# Fitting a nanobody to a Rhodococcus integration host factor

A histidine, the only one in the target's sequence, sits in a helix among aliphatic, polar and charged neighbours. This is the site that a nanobody (VHH) addresses on the actinobacterial-type integration host factor of an unclassified Rhodococcus. All structures and binding effects described here are computed, and none is measured.

Target sequence: MADVPALTSEERAEAWAKAAAIRKARRDILLAVQTGQLTVSDVLEHAETNAIVSKTWVSALMKALPGADAVWASQILKELSIADNQRIGGLSAKQRQDLLGITTRRWDRGG

Starting nanobody: QVQLVESGGGSVQAGGSLRLSCAASGYTDIIAVMGWFRQAPGKEREGVAALLVLSGRTYYADSVKGRFTVSLDNAKNTVYLQMNSLKPEDTALYYCAASFSFQVPFSRVSDFDYWGQGTQVTVSA

This is the structural model for those sequences.
């Protein structure tokens, strides 16, 4: 087998740009949740179809909700048996339903 | 990297319909907004319609409301623009565009990160 070549300068730059784009996209999704442009339901519906959503920690989603803080988020995750490092894509159907129920009661105040 | 390829342009008489398609490929998970813009000869490129990918929420320019419908097929990463009741004023080069910012309405070209090459729509009187 021929030696595996090191990454070129172009390949390294592309990898850095992709990583930066992923970080920005995740931040923007969470900001959209905080501002109400996305609901928890919108995000969870893409748990298996969007890799950025799938790989986002549930704790980060919870902390993005308006009025949420780290203490509340931690308490909810513990109550629902969701680990601190649980990714959205790894949630069971029951965990998703439970999470939606709690977050819908808090944020679904329209009419 | 994201690549956008438009199709479905053509010539129709006023009152007719066309359906444009825009297939997205590459790292499409970063796309927050898919939009349609158009540019008539001698005019600036203008927003026509936009769709927020994760919510499905749509936005339209006033000039096309009720006549155009934007939609998304997530499985194919393809956005469509159904254009009904076409008018000669709709004649333009139509561009598909993508943004990874959720705060972008469809009206600002500078807020879109990726662009297709355009597909011509010609509406004769």
């Amino acid at each position: 087998m021929a030696d595996v070549p090191a990454l070129t300068s172009e390949e390294r730059a592309e990898a850095w740009a992709k990583a930066a784009a992923i970080r920005k996209a995740r931040r923007d999704i969470l900001l959209a949740v905080q501002t109400g442009q996305l609901t928890v339901s919108d995000v969870l519906e893409h748990a298996e179809t969007n890799a950025i959503v799938s790989k986002t920690w549930v704790s980060a989603l919870m902390k993005a909700l308006p009025g949420a803080d780290a203490v509340w988020a931690s308490q909810i995750l513990k109550e629902l048996s969701i680990a601190d490092n649980q990714r959205i894509g790894g949630l069971s159907a029951k965990q998703r339903q439970d999470l939606l129920g709690i977050t819908t009661r808090r944020w679904d105040r329209g009419g | 990297q994201v690549q956008l390829v438009e199709s479905g342009g053509g010539s129709v008489q006023a009152g007719g319909s066309l359906r444009l398609s825009c297939a997205a490929s590459g790292y499409t998970d970063i796309i927050a907004v898919m939009g349609w813009f158009r540019q008539a000869p001698g005019k600036e490129r203008e927003g026509v319609a936009a769709l927020l990918v994760l919510s499905g929420r749509t936005y339209y320019a006033d000039s096309v409301k009720g006549r155009f419908t934007v939609s998304l097929d997530n499985a194919k990463n393809t956005v469509y623009l159904q254009m009904n009741s076409l008018k000669p004023e709709d004649t333009a080069l139509y561009y598909c565009a993508a943004s990874f910012s959720f705060q972008v309405p469809f009206s600002r070209v500078s807020d879109f990160d990726y662009w297709g090459q355009g597909t011509q729509v010609t509406v004769s009187a």

Numbering runs sequentially along each chain and follows no antibody scheme. Every replacement is in the binder. Each variant is made from, and compared with, the template, meaning the best design so far.

## 1. V53D and L54Q

In the binder's CDR2, V53 grazes target H46, while L54 rests against target I29, L38 and H46. Is V53D with L54Q predicted to improve on the template?

No, it is a large step backward, and no reliable pose emerges. Putting charged and polar groups beside a largely hydrophobic patch probably costs favourable burial, though the two effects cannot be separated.

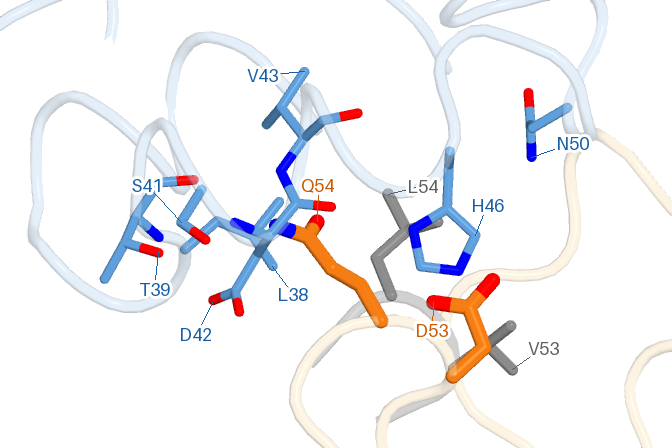
Binder replacements L54Q and V53D are laid onto the template's pose near target L38, D42 and H46, with old side chains gray, new ones orange and target residues blue. Only one of the repeated predictions is pictured each time, with dashes for its possible hydrogen bonds; some don't hold up in repeat predictions, and the text doesn't count them.

## 2. D29E, L54F and Q103H

Binder D29, in CDR1, lies against target N50, A51 and I52, with a backbone hydrogen bond to N50 and another bond to A51's backbone. L54 covers its patch, and CDR3's Q103 brushes target Q37. Do D29E, L54F and Q103H hurt predicted binding?

Yes, they do. Binder E29 loses target A51, hydrogen bond included, and binder I30 loses target A21. F54 keeps the leucine's partners and adds target V53, while H103 makes no lasting contact. Glutamate may be too long for aspartate's bonding geometry, but any of the replacements could contribute.

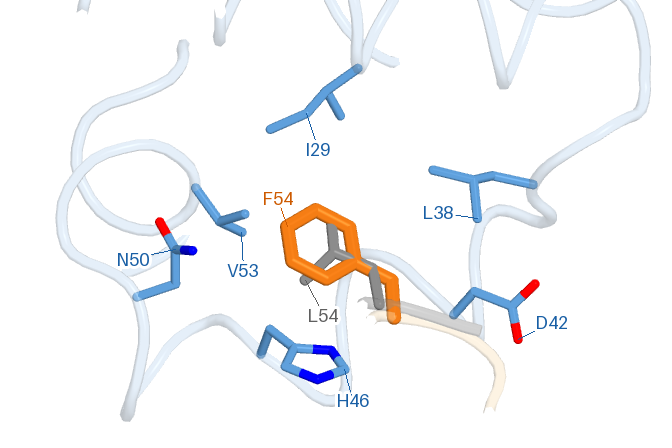
L54F is shown with target I29, L38, H46 and V53.

## 3. I30S and F100L

Binder I30, in CDR1, nestles against target A21, A25 and I52, and CDR3's F100 leans on target K24. Is the variant with I30S and F100L expected to hold on more tightly?

Seemingly not; its grip loosens greatly, and its placement becomes uncertain. Small, polar serine is a plausible cause, since it would cover little of the nonpolar helix surface under the isoleucine.

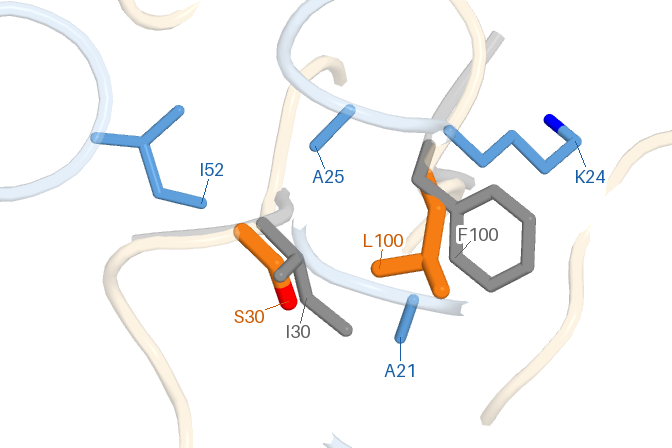
I30S and F100L are shown with target A21, K24, A25 and I52.

## 4. L54V and S55G

Binder L54 spans target I29, L38 and H46, and neighbouring S55 skims target Q37, L38 and D42. If we swap in L54V and S55G, does the modelled hold change?

Yes, it weakens sharply, leaving no dependable pose. Valine is hydrophobic but may be too short to reach across the patch, and glycine may slacken the loop.

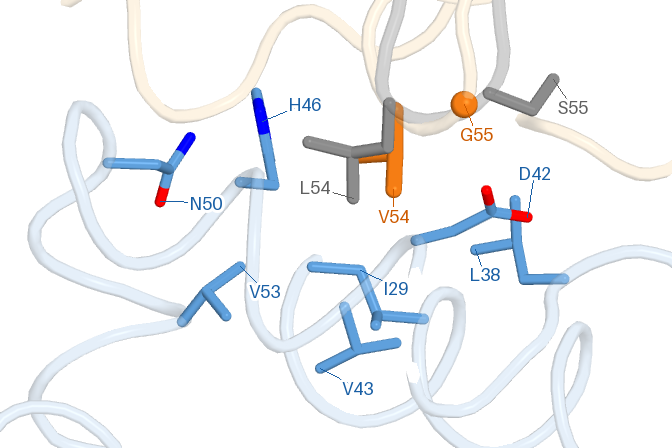
L54V and S55G are shown with target I29, L38, D42 and H46.

## 5. F102Y and S107N

In CDR3, F102 lies over target D28, I29, A32 and L38, while S107 has no stable contact. Does the variant with F102Y and S107N lose predicted affinity?

No, it gains affinity and becomes the template. Y102 touches target A32 and L38, and N107 stays clear. Binder S55 settles against target D42, while binder D29 packs less against target A51. Tyrosine may suit a nonpolar patch with a polar rim, but the contacts do not clearly explain the gain, and S107N may share in it.

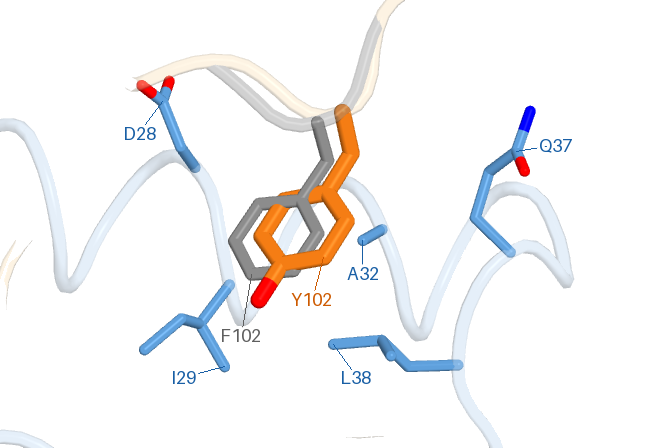
F102Y is shown with target D28, I29, A32, Q37 and L38.

## 6. M34L and L52V

Binder M34, in CDR1, makes no regular contact, and CDR2's L52 only brushes target Q37. Is M34L with L52V a predicted improvement?

Yes, and both replacements join the template. L34 remains off the target, and V52 grazes target L38. Such light contact explains little, so the benefit may come from how these residues support the loops.

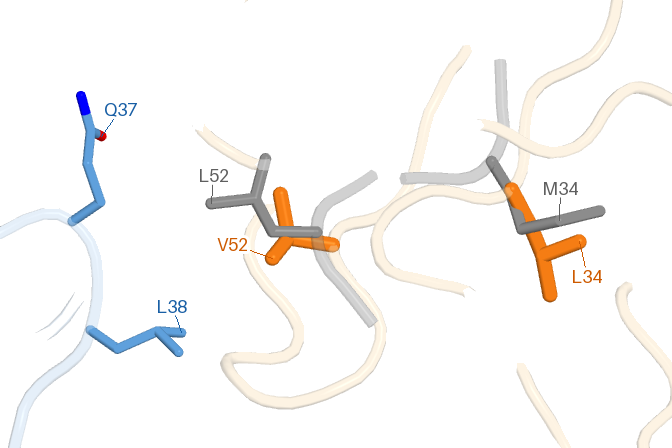
L52V and M34L are shown with target Q37 and L38.

## 7. V52L and F100D

In this template, binder V52 skims target L38 and binder F100 skims target D28. Do V52L and F100D hurt computed binding?

Yes, binding suffers. D100 forms a salt bridge with target K24 and L52 again brushes target Q37, but binder Y102 loses its contact with target D28. An exposed salt bridge often earns little, and the acidic D28 may repel the new aspartate. Undoing L52V could also account for the loss.

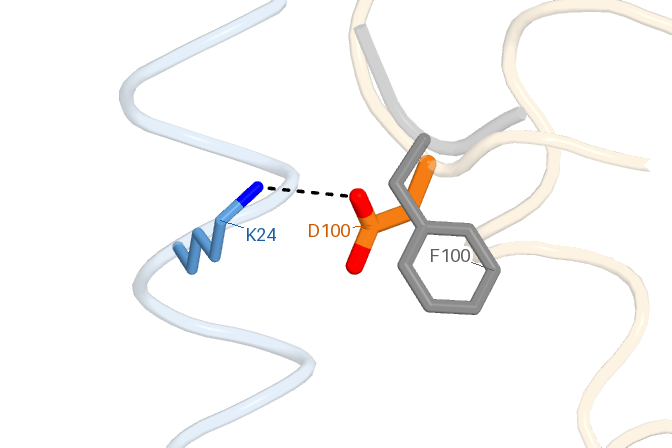
F100D is shown with target K24.

## 8. D29H, L54Y and F100R

Binder D29 bonds to target N50 and A51, and F100 grazes target D28. L54 now meets target I29, L38, H46 and V53, with a backbone hydrogen bond to H46. Are D29H, L54Y and F100R predicted to tighten the grip?

Seemingly not; it is far looser, with no trustworthy pose. Histidine may disrupt the aspartate's hydrogen bonding, and tyrosine may crowd the leucine's place. The arginine's part is unclear.

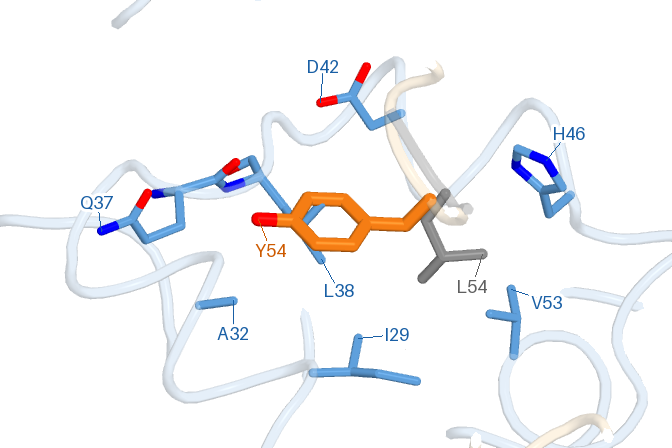
L54Y is laid onto the template's pose near target I29, L38, H46 and V53.

## 9. L54P and S55Y

Binder L54 fills its patch and bonds through its backbone to target H46, while S55 sits against target D42. If we swap in L54P and S55Y, is the hold expected to differ?

Yes, much of it is lost, and the binder cannot be placed with confidence. Proline restricts the backbone and lacks an amide hydrogen, so it may distort the loop. Tyrosine may also be too large for the serine's space.

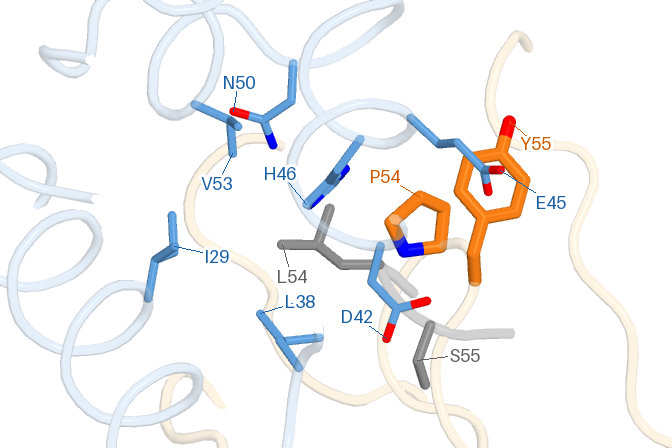
L54P and S55Y are shown with target I29, L38, D42 and H46.

## 10. Y102K and Q103P

Binder Y102 now covers target D28, I29, A32 and L38, and Q103 hydrogen-bonds to target T35. Do Y102K and Q103P cost predicted affinity?

Yes, a great deal, and no convincing complex forms. Lysine offers a charge toward D28 but probably cannot replace the ring's broad nonpolar face. Proline also removes the glutamine's hydrogen-bonding side chain.

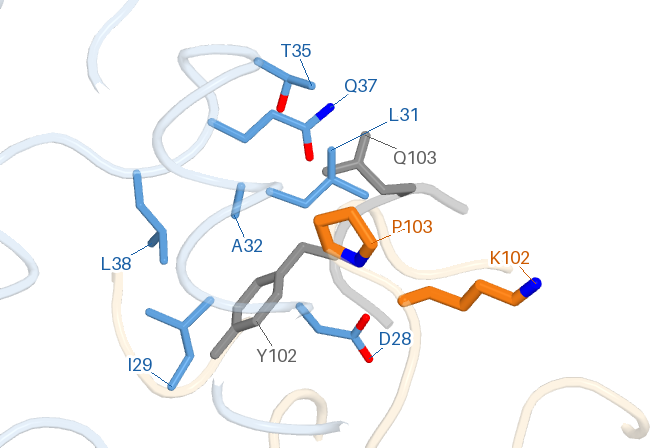
Q103P and Y102K are shown with target D28, I29, A32, T35 and L38.

## 11. V52N and L54F

Binder V52 lightly touches target L38, and L54 contacts target I29, L38, H46 and V53. Is V52N with L54F predicted to beat the template?

No, it falls far behind. Both new residues keep the old partners, including the backbone bond to H46, so the contacts do not explain the drop. Asparagine may support the loop poorly, or the rigid ring may fit less well than leucine. L54F also featured in the setback of variant 2.

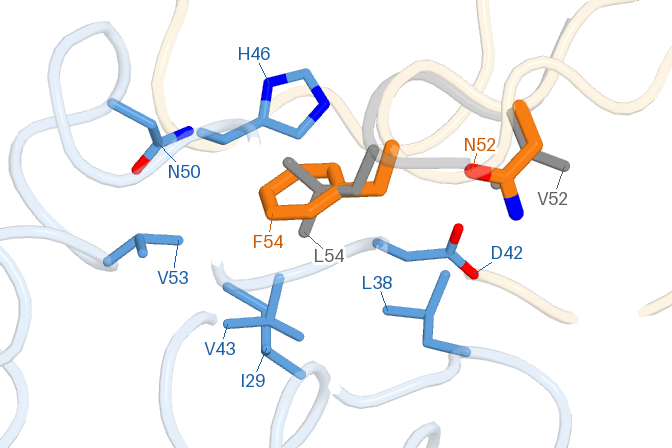
L54F and V52N are shown with target I29, L38, H46 and V53.

## 12. D29S, I30Y and L54H

Binder D29 bonds to target N50 and A51, I30 meets target A21, A25 and I52, and L54 lies beside target H46. Do D29S, I30Y and L54H harm modelled binding?

Yes, severely, and the pose is unresolved. CDR1 and CDR2 are disturbed together, so no single cause stands out. Along with variant 3, the result is consistent with binder position 30 preferring a medium aliphatic side chain to a small or bulky one.

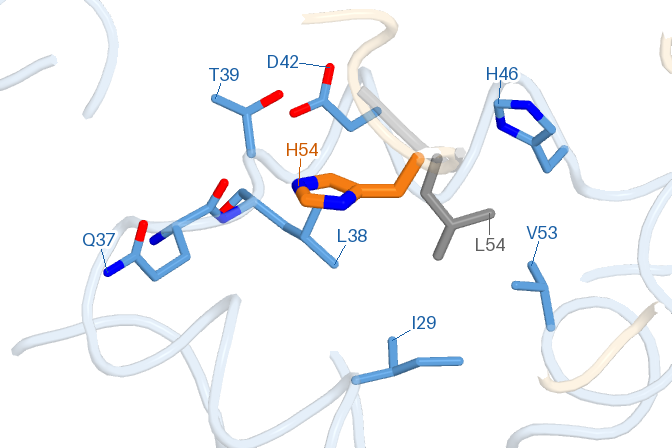
L54H is laid onto the template's pose near target I29, L38, H46 and V53.

## 13. D29T, S55K and Y102L

Binder D29 engages target N50, A51 and I52, S55 adjoins target D42, and Y102 lies across target D28, I29, A32 and L38. Should D29T, S55K and Y102L give a tighter predicted hold?

Seemingly not; the hold weakens drastically, without a credible pose. Leucine keeps position 102 hydrophobic but may miss the ring's breadth. The lost carboxylate at 29 and the added bulk at 55 are equally possible causes.

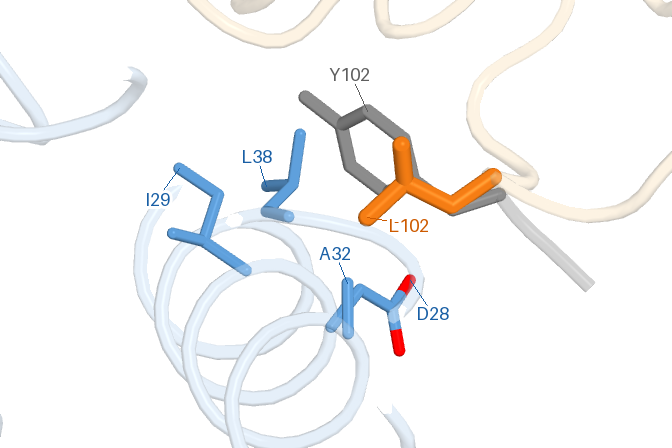
Y102L is laid onto the template's pose near target D28, I29, A32 and L38.

## 14. L54K and S55K

Binder L54 covers target I29, L38, H46 and V53, and S55 touches target D42. If we swap in L54K and S55K, does the computed hold change?

Yes, it deteriorates greatly, and no settled pose appears. Any attraction to D42 seems insufficient to pay for placing a charge on the hydrophobic patch or a long chain in the serine's space.

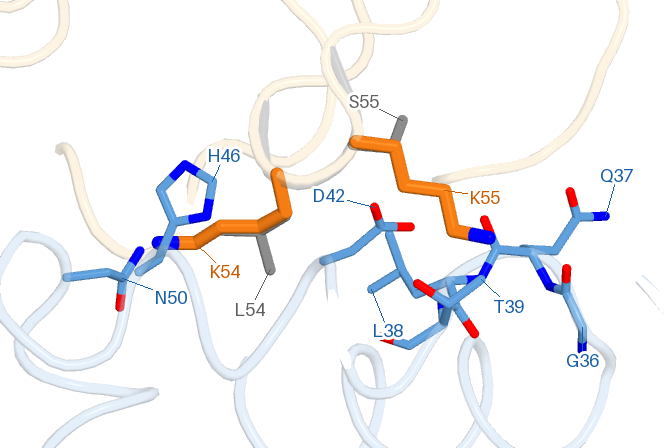
L54K and S55K are laid onto the template's pose near target L38, D42 and H46.

## 15. Y27W and S55Y

Binder Y27, in CDR1, rests on target K18, and S55 on target D42. Does the variant with Y27W and S55Y lose predicted affinity?

Yes, heavily, and its position is in doubt. This is a loss with a large residue at 55 even though L54 is intact, which suggests limited room there. The larger ring at 27 could also be responsible.

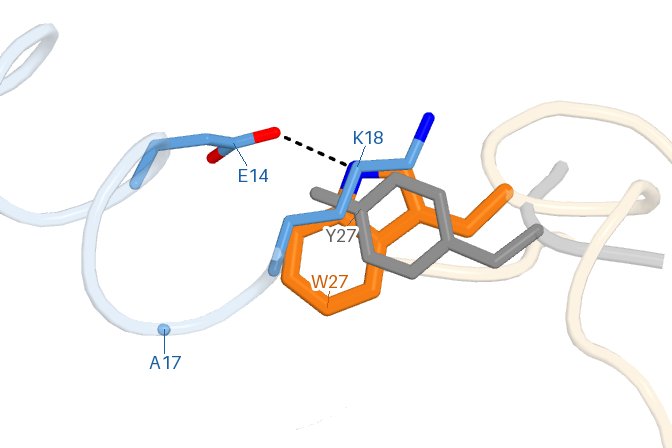
Y27W is shown with target E14, A17 and K18.

## 16. L54K, F100W and Y102D

Binder L54 and Y102 both touch target I29 and L38, while F100 brushes target D28. Are L54K, F100W and Y102D predicted to improve the design?

No, they set it far back and yield no reliable arrangement. Charges replace both residues covering that hydrophobic surface, and the new aspartate may also be repelled by target D28. Tryptophan's own effect cannot be read.

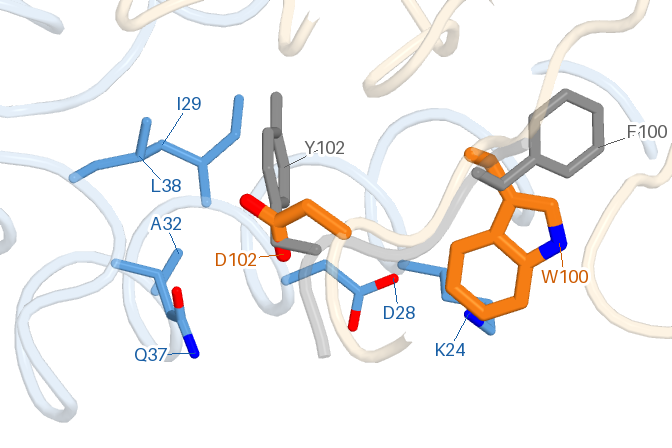
F100W and Y102D are laid onto the template's pose near target K24, D28, I29 and L38.

## 17. V53T and P105I

Binder V53 grazes target H46, and CDR3's P105 has no lasting contact. Do V53T and P105I hurt predicted binding?

No, it is essentially unchanged, and the template stays. T53 still grazes H46, and I105 remains off the target. Threonine keeps valine's branched shape without adding a charge, which may be why it is tolerated while the variant with aspartate here fared poorly.

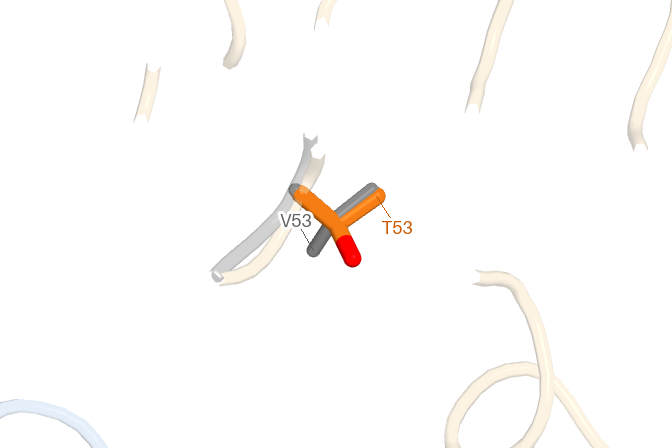
V53T is shown, with no target residue close enough to be drawn.

## 18. V53T, F100L and F106W

Binder V53 and F100 skim target H46 and D28 respectively, and CDR3's F106 makes no stable contact. Is the variant with V53T, F100L and F106W expected to hold on more tightly?

Seemingly yes, and it becomes the template. T53 and L100 keep those light touches, W106 stays clear, and binder Y102 gains a backbone hydrogen bond to target D28. CDR3 may be seated better, although no single replacement can be credited. The tolerance of F100L here points toward I30S as the problem in variant 3.

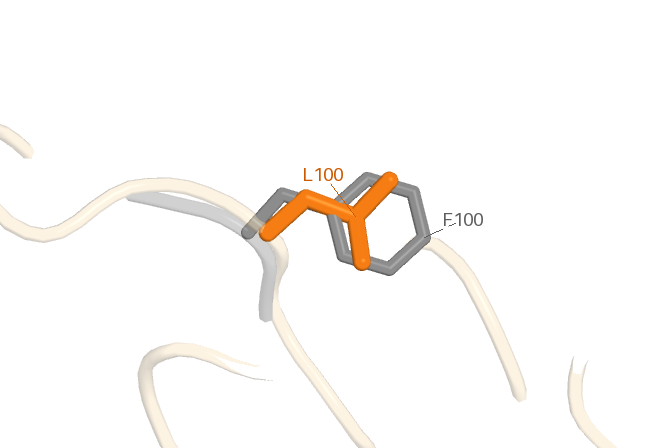
F100L is shown, with no target residue close enough to be drawn.

## What this target wants

Variant 18 is the best design overall. It carries M34L, L52V, V53T, F100L, F102Y, F106W and S107N, and is predicted to bind far better than the start, with a confidently modelled interface.

Final nanobody: QVQLVESGGGSVQAGGSLRLSCAASGYTDIIAVLGWFRQAPGKEREGVAALVTLSGRTYYADSVKGRFTVSLDNAKNTVYLQMNSLKPEDTALYYCAASLSYQVPWNRVSDFDYWGQGTQVTVSA

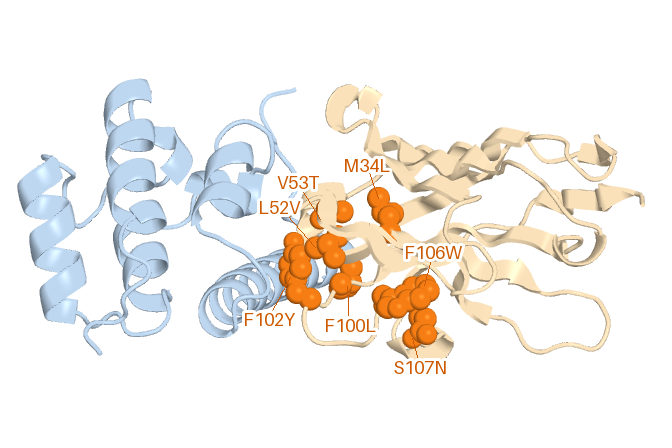
The final complex shows the target in pale blue, the binder in pale orange and the side chains that differ from the start as orange spheres.

The predictions favor covering target I29 and L38 from two loops. Leucine at binder position 54 also reaches target H46 and V53. An aromatic ring at 102, tyrosine in the best design, adds target A32 and makes backbone hydrogen bonds with target D28 and Q37. Beside it, binder Q103 hydrogen-bonds to the same pair and touches target L31.

In CDR1, they favor keeping the short, acidic D29 for its bonds to target N50 and A51, the aliphatic I30 against target A25, and Y27 against target K18. In CDR2, a small serine at 55 suits the space beside target D42.

Because replacements always come in groups, the cautions are inferences. The predictions disfavor charges at binder positions 54 and 102, resizing the side chains at 30 or 54, bulk at 55, proline at 54 or 103, and giving up D29. With the main contacts preserved, the predicted gains come from conservative replacements, mostly at the edge of the interface or behind it.